# Swapping residues on a minibinder for a bacterial twin-arginine translocation pathway signal protein

The target is a bacterial protein annotated as Twin-arginine translocation pathway signal, possibly a single domain of it.

Target sequence: MNQRRSFLKSSVVLASAIGMPALAKAAQTGPVERSVRLYNTHTGESLRSVFWAEGQFIPDALKDINKLLRDHRNNKIAEMDPKLIVLLNDVSEKFGDNQVLHIISGYRSPESNAKLAAASGGVAKHSMHMDGKAIDIRLPGKNLAQLHKAAMAMKAGGVGYYPDSQFVHMDTGRVRYW

Starting binder sequence: MKFKARFEDDDEAENPEDYFEALPEYFENEADALFDELEEAEESGSEEAEEIRRELKELRADYDRQYAELAAQ

The predicted pose of the binder on its target:
Amino acid sequence: MNQRRSFLKSSVVLASAIGMPALAKAAQTGPVERSVRLYNTHTGESLRSVFWAEGQFIPDALKDINKLLRDHRNNKIAEMDPKLIVLLNDVSEKFGDNQVLHIISGYRSPESNAKLAAASGGVAKHSMHMDGKAIDIRLPGKNLAQLHKAAMAMKAGGVGYYPDSQFVHMDTGRVRYW
Amino acid sequence: MKFKARFEDDDEAENPEDYFEALPEYFENEADALFDELEEAEESGSEEAEEIRRELKELRADYDRQYAELAAQ
Repeated sequence: MNQRRSFLKSSVVLASAIGMPALAKAAQTGPVERSVRLYNTHTGESLRSVFWAEGQFIPDALKDINKLLRDHRNNKIAEMDPKLIVLLNDVSEKFGDNQVLHIISGYRSPESNAKLAAASGGVAKHSMHMDGKAIDIRLPGKNLAQLHKAAMAMKAGGVGYYPDSQFVHMDTGRVRYW
Repeated sequence: MKFKARFEDDDEAENPEDYFEALPEYFENEADALFDELEEAEESGSEEAEEIRRELKELRADYDRQYAELAAQ
């Protein structure tokens, strides 16, 4: 009786080991890829980056994105919130494949933010751009009001509308619209 | 708010494109400060929430006016 139970346990383990690796590989062969195409309007730099594949972020791709989104006034780089990059991808795809997001502003360093306050004679105020959680964008050839509506529909953070300056602000903070 | 008037003492601020770039960023910072106040007022159930919403509308109007003034130069 005990030897039969041992053989059954060994047979079950052997069959599981043979079957599971092949099934696990097949289940992993079709990961969803996520990409962005970015153009920095201040630096003239362009980037096409696959930043998510096989169920995970690609660290080197995120680093390239962080550099493109750096503070254009002083070239300081911060880690952008990966959720913001996913949001950019989701919003851009509503307008079709291969959209190039024009970046008006990404990261804003404390130094650049303080210069804004000094220019106004006021006290420096916090900005989600300082946290790497906000971005100002447009899609050339697309209606800016439609971009604004698409961003608001995501309910993923704040969304601001700037028709005169020709951009939409998006962030990963509280849901709020202006 | 008098964004352009406060730029007068800075030689670096005489390029019109610098003003057009800075004005929306300044407005965003001011709006976010009001949204922080609004969140606190709404969480506490304060009647100040309606006042803060009115201040946000006034801030947008001020931004639009200042943008139009810059564009007319």

All structures and binding effects here are computed rather than measured, so they may be mistaken.

## Where the two helices meet the target

Round 1. Is Y63F a good idea or a bad idea for binding?

Prediction: Neither; modelled binding holds steady. In helix 2, the binder's Tyr63 rests against the target's Tyr162 and hydrogen-bonds to its Ser165. Phenylalanine keeps the ring contact but lacks the hydroxyl. The binder's Tyr67 shifts its hydrogen bond from the target's Asp164 backbone to Ser165, which may compensate. The starting design remains the current lead.

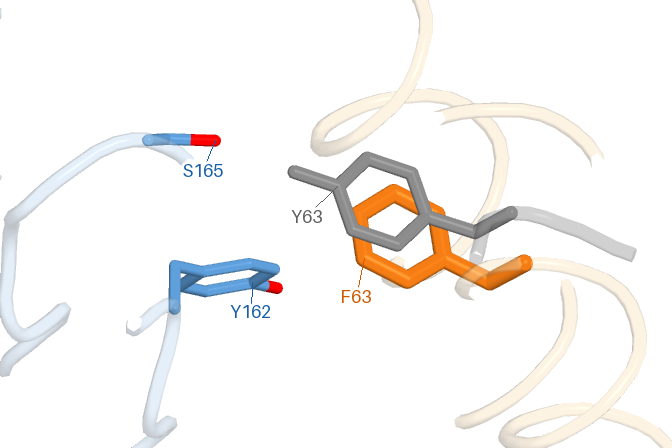
Y63F near Tyr162 and Ser165, with the old side chain gray, the new one orange and target residues blue. Each close-up shows one of several predicted models, with close polar atoms joined by dashes; some don't hold up in repeat predictions, and the text doesn't count them.

Round 2. Does D32N reduce the binder's affinity for the target?

Prediction: No, computed affinity increases. The binder's Asp32, in helix 1, forms a salt bridge with the target's Arg176, while asparagine makes a neutral hydrogen bond to it. The contacts alone don't explain the gain, though an amide may cost less than a charged group to pull out of water. D32N joins the current lead.

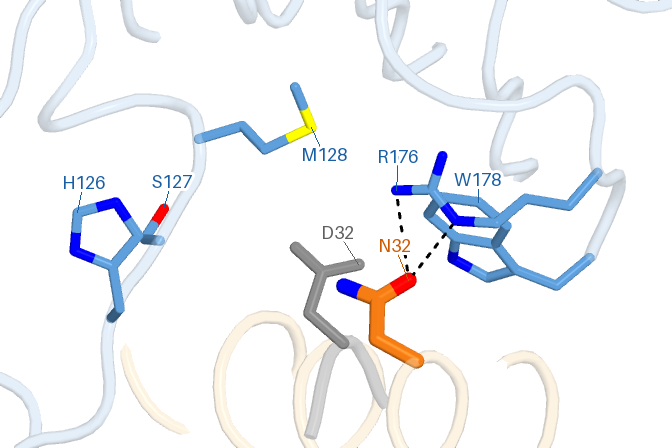
D32N near the target's Arg176 and Trp178.

Round 3. What is P24T likely to do to binding?

Prediction: Likely enhance it. The binder's Pro24 touches the target's Tyr162 and Phe167, and threonine keeps only Tyr162. The binder's Glu21 gains a salt bridge to the target's Arg108 and contact with Leu116. Binder Glu28 reaches Tyr162 but loses a hydrogen bond to target His169, and binder Tyr19 leaves target Ala119. Removing a proline may let helix 1 settle more favorably. P24T is carried forward.

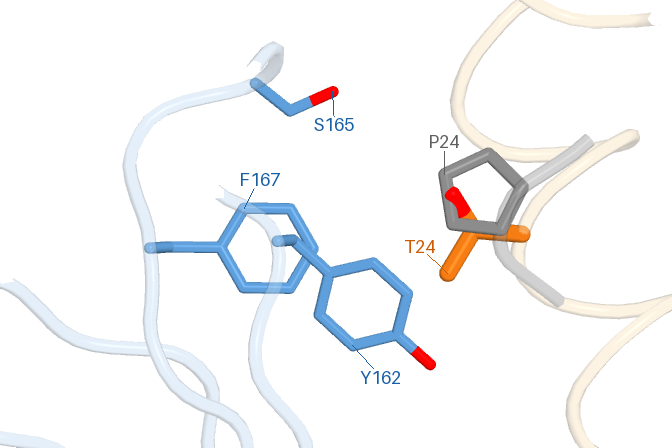
P24T beside the target's Tyr162 and Phe167.

Round 4. What's the binding verdict on E25L?

Prediction: Indifferent, with no real change expected. The binder's Glu25, in helix 1, makes a salt bridge with the target's Arg108 and a hydrogen bond to Ser127. Leucine instead nestles against the target's Leu116 and Ala117, apparently an even trade of polar for hydrophobic contacts. Binder Glu28 also draws away from target Asp136 and His169. The current lead stays.

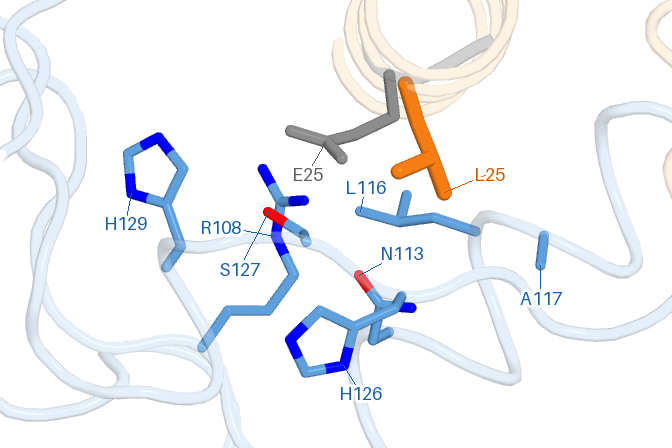
E25L among the target's Arg108, Leu116, Ala117 and Ser127.

Round 5. Is Y67H good or bad for binding?

Prediction: Neither; computed binding stays level. The binder's Tyr67, in helix 2, lies against the target's Asp164 and hydrogen-bonds to its backbone. Histidine keeps touching Asp164 but bonds to neighboring Ser165, so either polar ring seems to serve. Binder Glu39 fits less snugly against target Arg174. The swap is not kept.

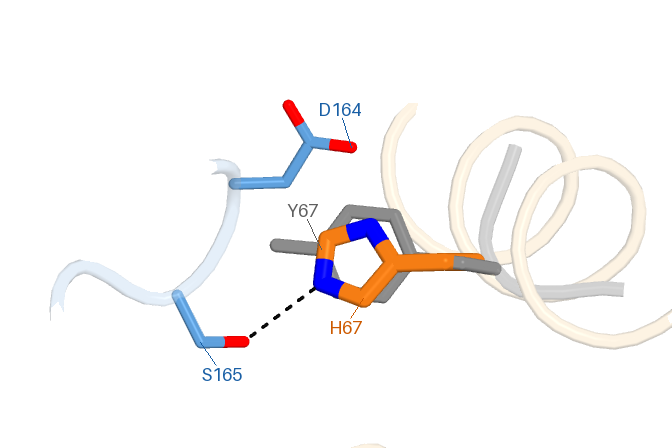
Y67H beside the target's Asp164 and Ser165.

## The middle of helix 1 and the N-terminal loop

Round 6. Does E28R lower affinity for the target?

Prediction: Yes, modelled affinity falls sharply. The binder's Glu28 hydrogen-bonds to the target's Tyr162 and sits against His169 and Trp178, despite the like charge of nearby Asp136. Arginine forms a salt bridge with Asp136, hydrogen-bonds to His129 and His169 and touches Phe167. However, it gives up Tyr162 and Trp178 and approaches the target's positive Arg108. Glutamate's particular fit probably matters more than the new bonds, and Glu28 stays.

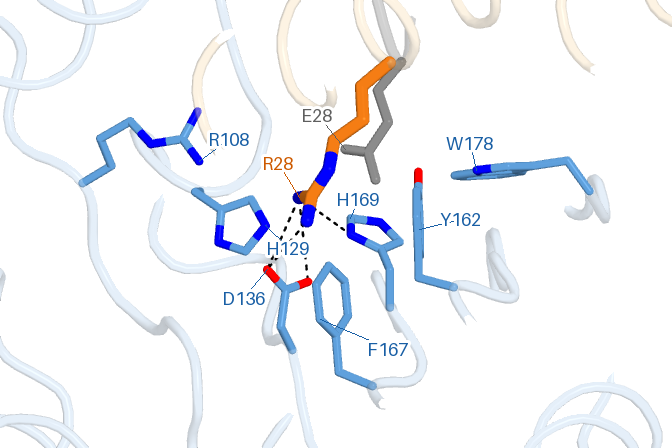
E28R among the target's Arg108, Asp136, Tyr162, His169 and Trp178.

Round 7. What are A5V, F7L, D18Q and E28K together likely to do to binding?

Prediction: Likely diminish it greatly. In the current lead's loop, Ala5 grazes the target's Ala119 and Phe7 has no lasting contact. Binder Asp18 pairs with target Arg73, a salt bridge that neutral glutamine cannot make. The variant cannot be placed reliably, so its contacts are unknown. Replacing Glu28 is a suspect, given round 6, but the effects cannot be separated. None is kept.

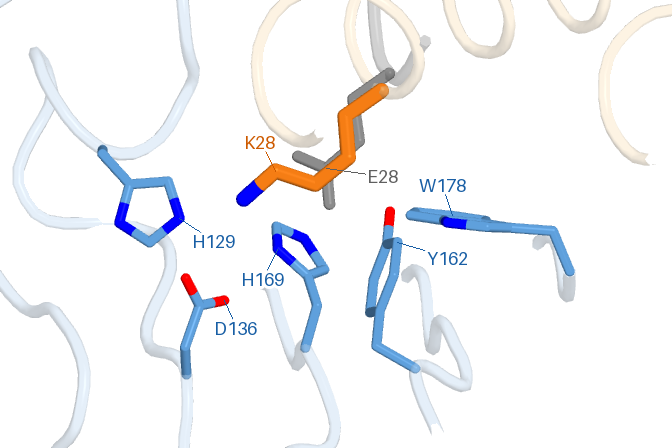
E28K near the target's Asp136, Tyr162 and His169, with the variant overlaid on the earlier design's pose.

Round 8. What's the verdict on A13L?

Prediction: Indifferent; expected binding hardly moves. Ala13, in the binder's loop, has no regular partner, whereas leucine reaches the target's Lys115, Leu116 and Ala119. Binder Tyr19 also regains Ala119. These extra contacts bring no clear benefit, perhaps because holding a loop in place has its own cost. The current lead is unchanged.

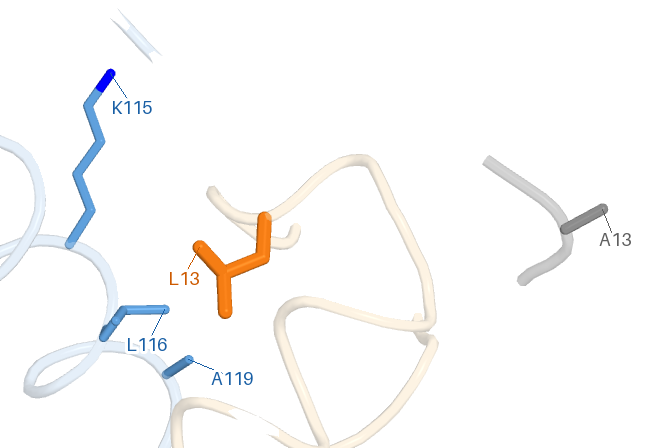
A13L by the target's Lys115, Leu116 and Ala119, with the old binder overlaid on the new pose.

Round 9. Is F7I a good move or a bad one?

Prediction: Neither; modelled binding is much the same. Neither phenylalanine nor isoleucine at this binder loop position engages the target consistently, which probably explains the tolerance. Nearby binder Ala5 settles against target Ser120, and the swap is set aside.

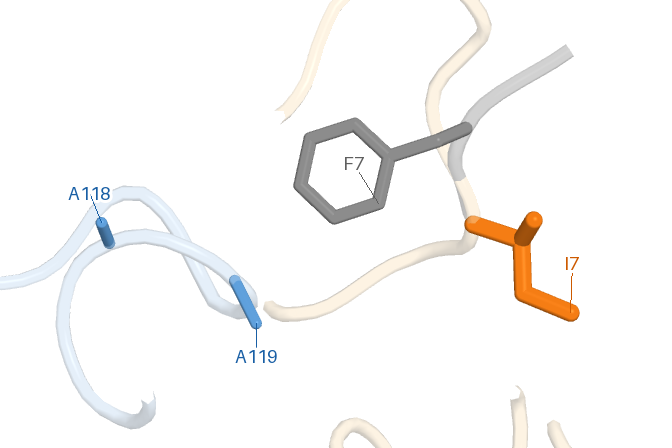
F7I with the target's Ala118 and Ala119.

Round 10. Does K4Y reduce affinity?

Prediction: No, computed affinity seems steady. Lys4, in the binder's loop, makes a hydrogen bond from its backbone to that of the target's Ser120. Tyrosine only brushes Ser120 and Gly121, suggesting that the bond contributes little. The current lead keeps Lys4.

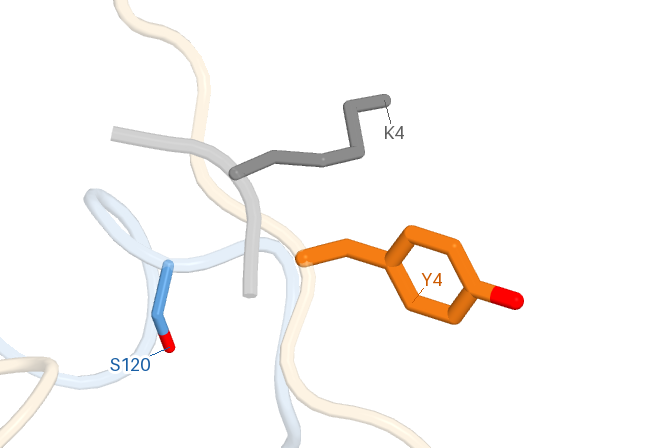
K4Y next to the target's Ser120.

## Across the binding face

Round 11. How are F7K, T24L, D36W and R60I likely to affect binding?

Prediction: They likely weaken it severely, and the binder sits differently. In the current lead, Thr24 touches the target's Tyr162, Asp36 pairs with its Arg174, and Arg60 hydrogen-bonds to its Tyr161 backbone. In the new pose, Trp36 meets the target's His42, His72 and Arg73, and Ile60 meets Ser120. Binder Leu24 and Lys7 merely skim target Val123 and Tyr177, respectively. Losing polar anchors may undo the original placement, though no single swap can be blamed. All are discarded.

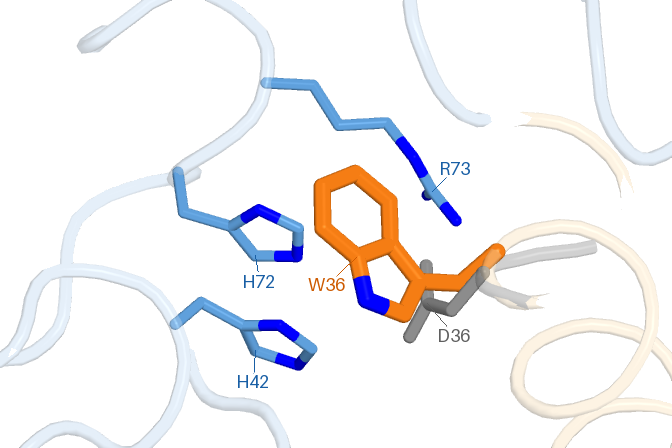
D36W by the target's His42, His72 and Arg73, with the old binder overlaid on the new pose.

Round 12. What's the binding verdict on F7I, Y19R, Y63F and Y67H?

Prediction: Indifferent, with little computed difference. Binder Ile7 now touches target Ser120, while position 19 stays free as either tyrosine or arginine. Binder Phe63 retains the target's Tyr162, and His67 again lies against Asp164 and bonds to Ser165. Binder Glu25 loses its bond to target Ser127, and Glu28 leaves target His169. The conservative ring swaps seem tolerated together as well as singly. The current lead stands.

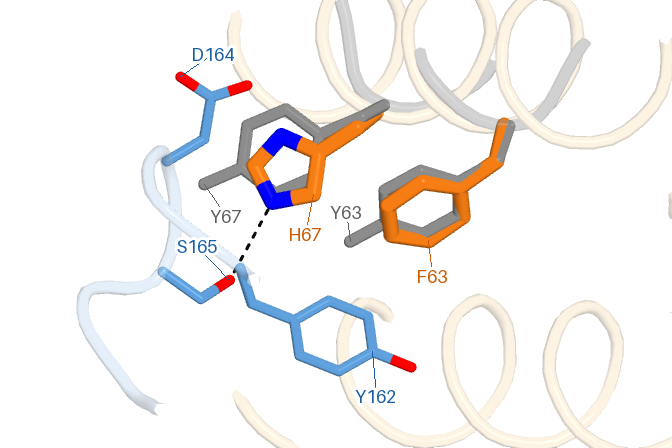
Y67H and Y63F near the target's Tyr162, Asp164 and Ser165.

Round 13. Are F7L, E25L, Y26A and E39Y a good idea or a bad idea?

Prediction: A good idea; modelled affinity rises. Binder positions 7 and 26 have no stable contact before or after. Leu25 again trades the target's Arg108 and Ser127 for Leu116 and Ala117. Tyr39 gives up glutamate's salt bridge with target Arg174 but stays against it, and aromatic rings generally suit arginine's flat, charged end.

Elsewhere, binder Tyr19 gains target Ala119 and binder Tyr67 bonds to target Ser165. Binder Glu28 moves away from the target's Asp136 and His169, and Glu30 loses its salt bridge to target Lys125. E25L alone made little difference, so the gain presumably involves the other swaps, but none can take sole credit. All four enter the current lead.

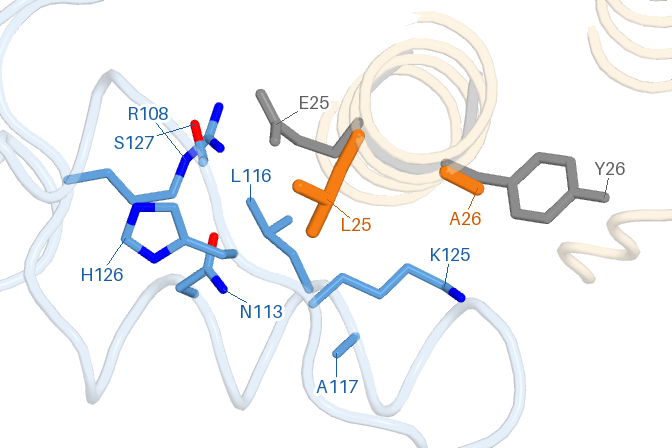
E25L and Y26A near the target's Arg108, Leu116, Ala117 and Lys125.

## Helix 1 and the surface around Leu116, Ser120 and Lys125

Round 14. Do E17T, A22S, E28V and F35M reduce affinity?

Prediction: Yes, computed affinity drops steeply, and no trustworthy placement emerges. In the current lead, Glu17 grazes the target's His42, Ala22 touches its Leu116, and Phe35 lies against its Arg176 and Trp178. Methionine lacks that flat ring, and valine cannot reproduce Glu28's hydrogen bond to target Tyr162. Either loss could contribute, and the set is dropped.

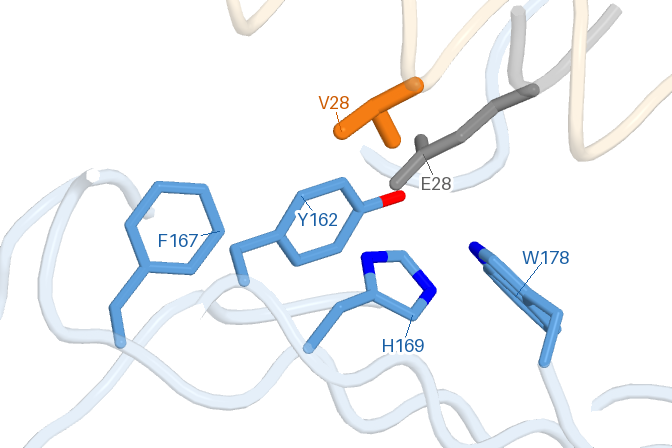
E28V near the target's Tyr162, His169 and Trp178.

Round 15. What is A26V likely to do to binding?

Prediction: Likely nothing. The binder's Ala26 makes no persistent contact, and the larger valine only just reaches the target's Ser120 and Lys125, probably too lightly to matter. Ala26 stays.

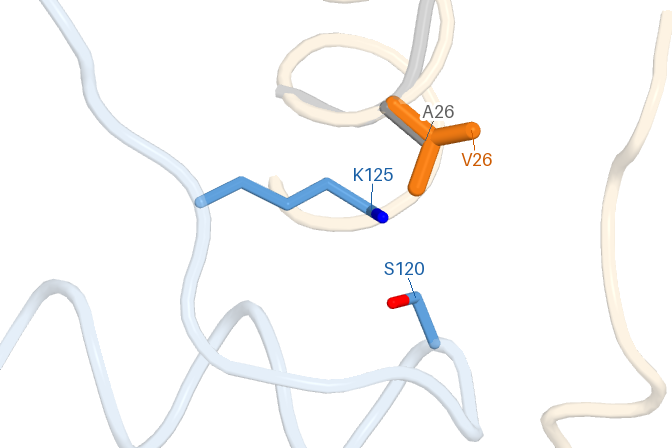
A26V near the target's Ser120 and Lys125.

Round 16. What's the verdict on N29P?

Prediction: Indifferent; no real change in binding is expected. Proline preserves the contact between the binder's Asn29 and the target's Lys125. Binder Leu25 gains target Asn113, and binder Glu30 recovers its salt bridge to Lys125. Proline often strains a helix, which might offset those gains. The swap is not adopted.

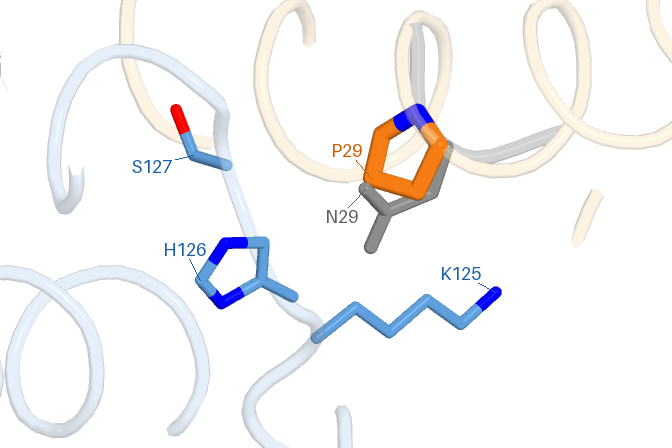
N29P beside the target's Lys125, His126 and Ser127.

Round 17. Are D18E, Y19A, E21R and E28D good or bad for binding?

Prediction: Bad; modelled binding is far weaker, with no dependable pose. In the current lead, Asp18 and Glu21 both pair with the target's Arg73, Glu21 also pairs with its Arg108, and Tyr19 touches its Ala119. Arginine at binder position 21 would face like charges, and the shorter Asp28 may not reach target Tyr162. Both explanations are plausible, but neither is tested alone. The current lead is retained.

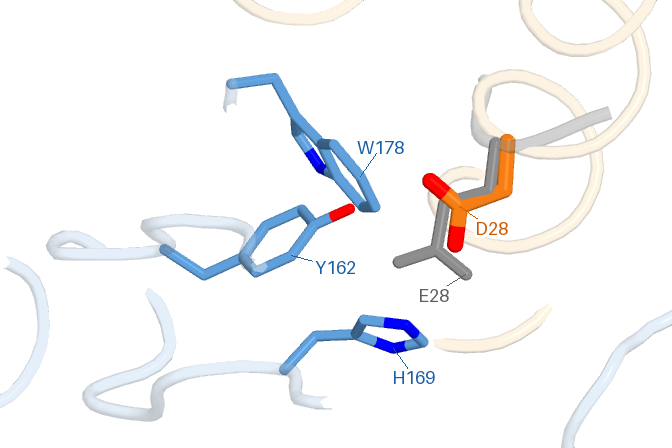
E28D near the target's Tyr162, His169 and Trp178, with the variant overlaid on the earlier design's pose.

Round 18. Does F3Y weaken affinity?

Prediction: No, computed affinity seems unchanged. Phe3, in the binder's loop, leans on the target's Ser120, and tyrosine does likewise, its hydroxyl apparently adding little. Binder Ala22 also reaches Ser120. The swap is not kept.

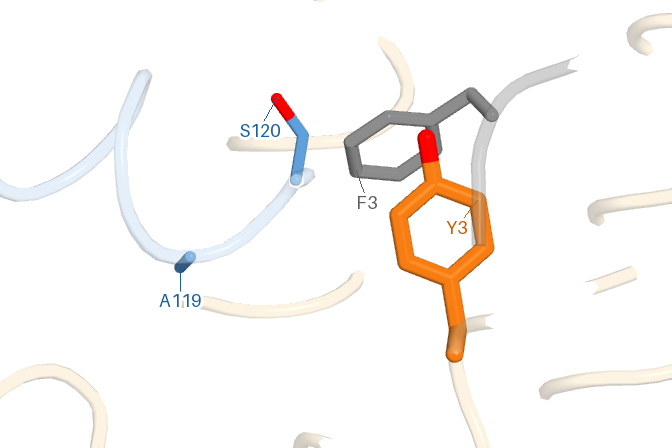
F3Y by the target's Ala119 and Ser120, with the old binder overlaid on the new pose.

## What this target wants from a binder

The best design overall comes from round 13 and carries F7L, P24T, E25L, Y26A, D32N and E39Y. It is predicted to bind far better than the starting design, with a confidently modelled interface.

Final binder sequence: MKFKARLEDDDEAENPEDYFEALTLAFENEANALFDELYEAEESGSEEAEEIRRELKELRADYDRQYAELAAQ

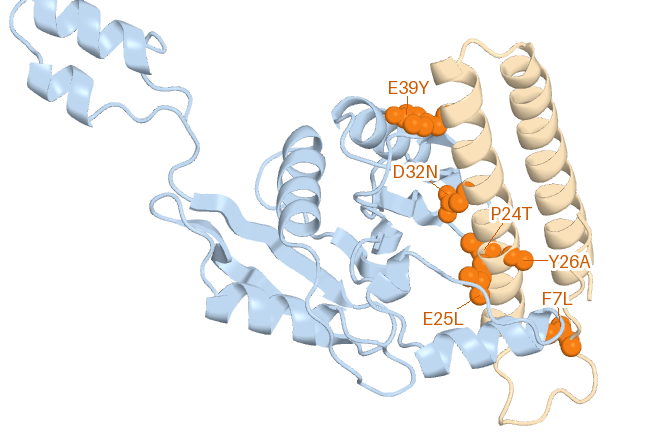
The final complex, with the target pale blue, the binder pale orange and side chains that differ from the start as orange spheres.

Helix 1 carries most of the modelled interface, and the predictions favor keeping its Glu28 against the target's Tyr162 and Trp178. Every variant that replaces it fares far worse, although only arginine is tested alone. They also favor threonine over proline at binder position 24, and asparagine over aspartate at 32, facing target Arg176.

The best design meets the target's Arg73, Arg108 and Arg174 with acidic Asp18, Glu21 and Asp36. Its aromatic Phe27, Phe35 and Tyr39 cover the target's Tyr162, Trp178, Arg176 and Arg174, while Ala22 and Leu25 meet target Leu116. Of these, only position 25 is varied alone, and it accepts glutamate or leucine. In helix 2, Arg60 bonds to the target's Tyr161 backbone, position 63 takes tyrosine or phenylalanine, and 67 takes tyrosine or histidine.

The predictions argue against a positive charge at binder position 28 and, less certainly, against reversing the charge at 21 or replacing Asp36 and Arg60 with hydrophobic residues. The binder's N-terminal loop tolerates each single swap tried, but extra contacts there bring no clear predicted gain.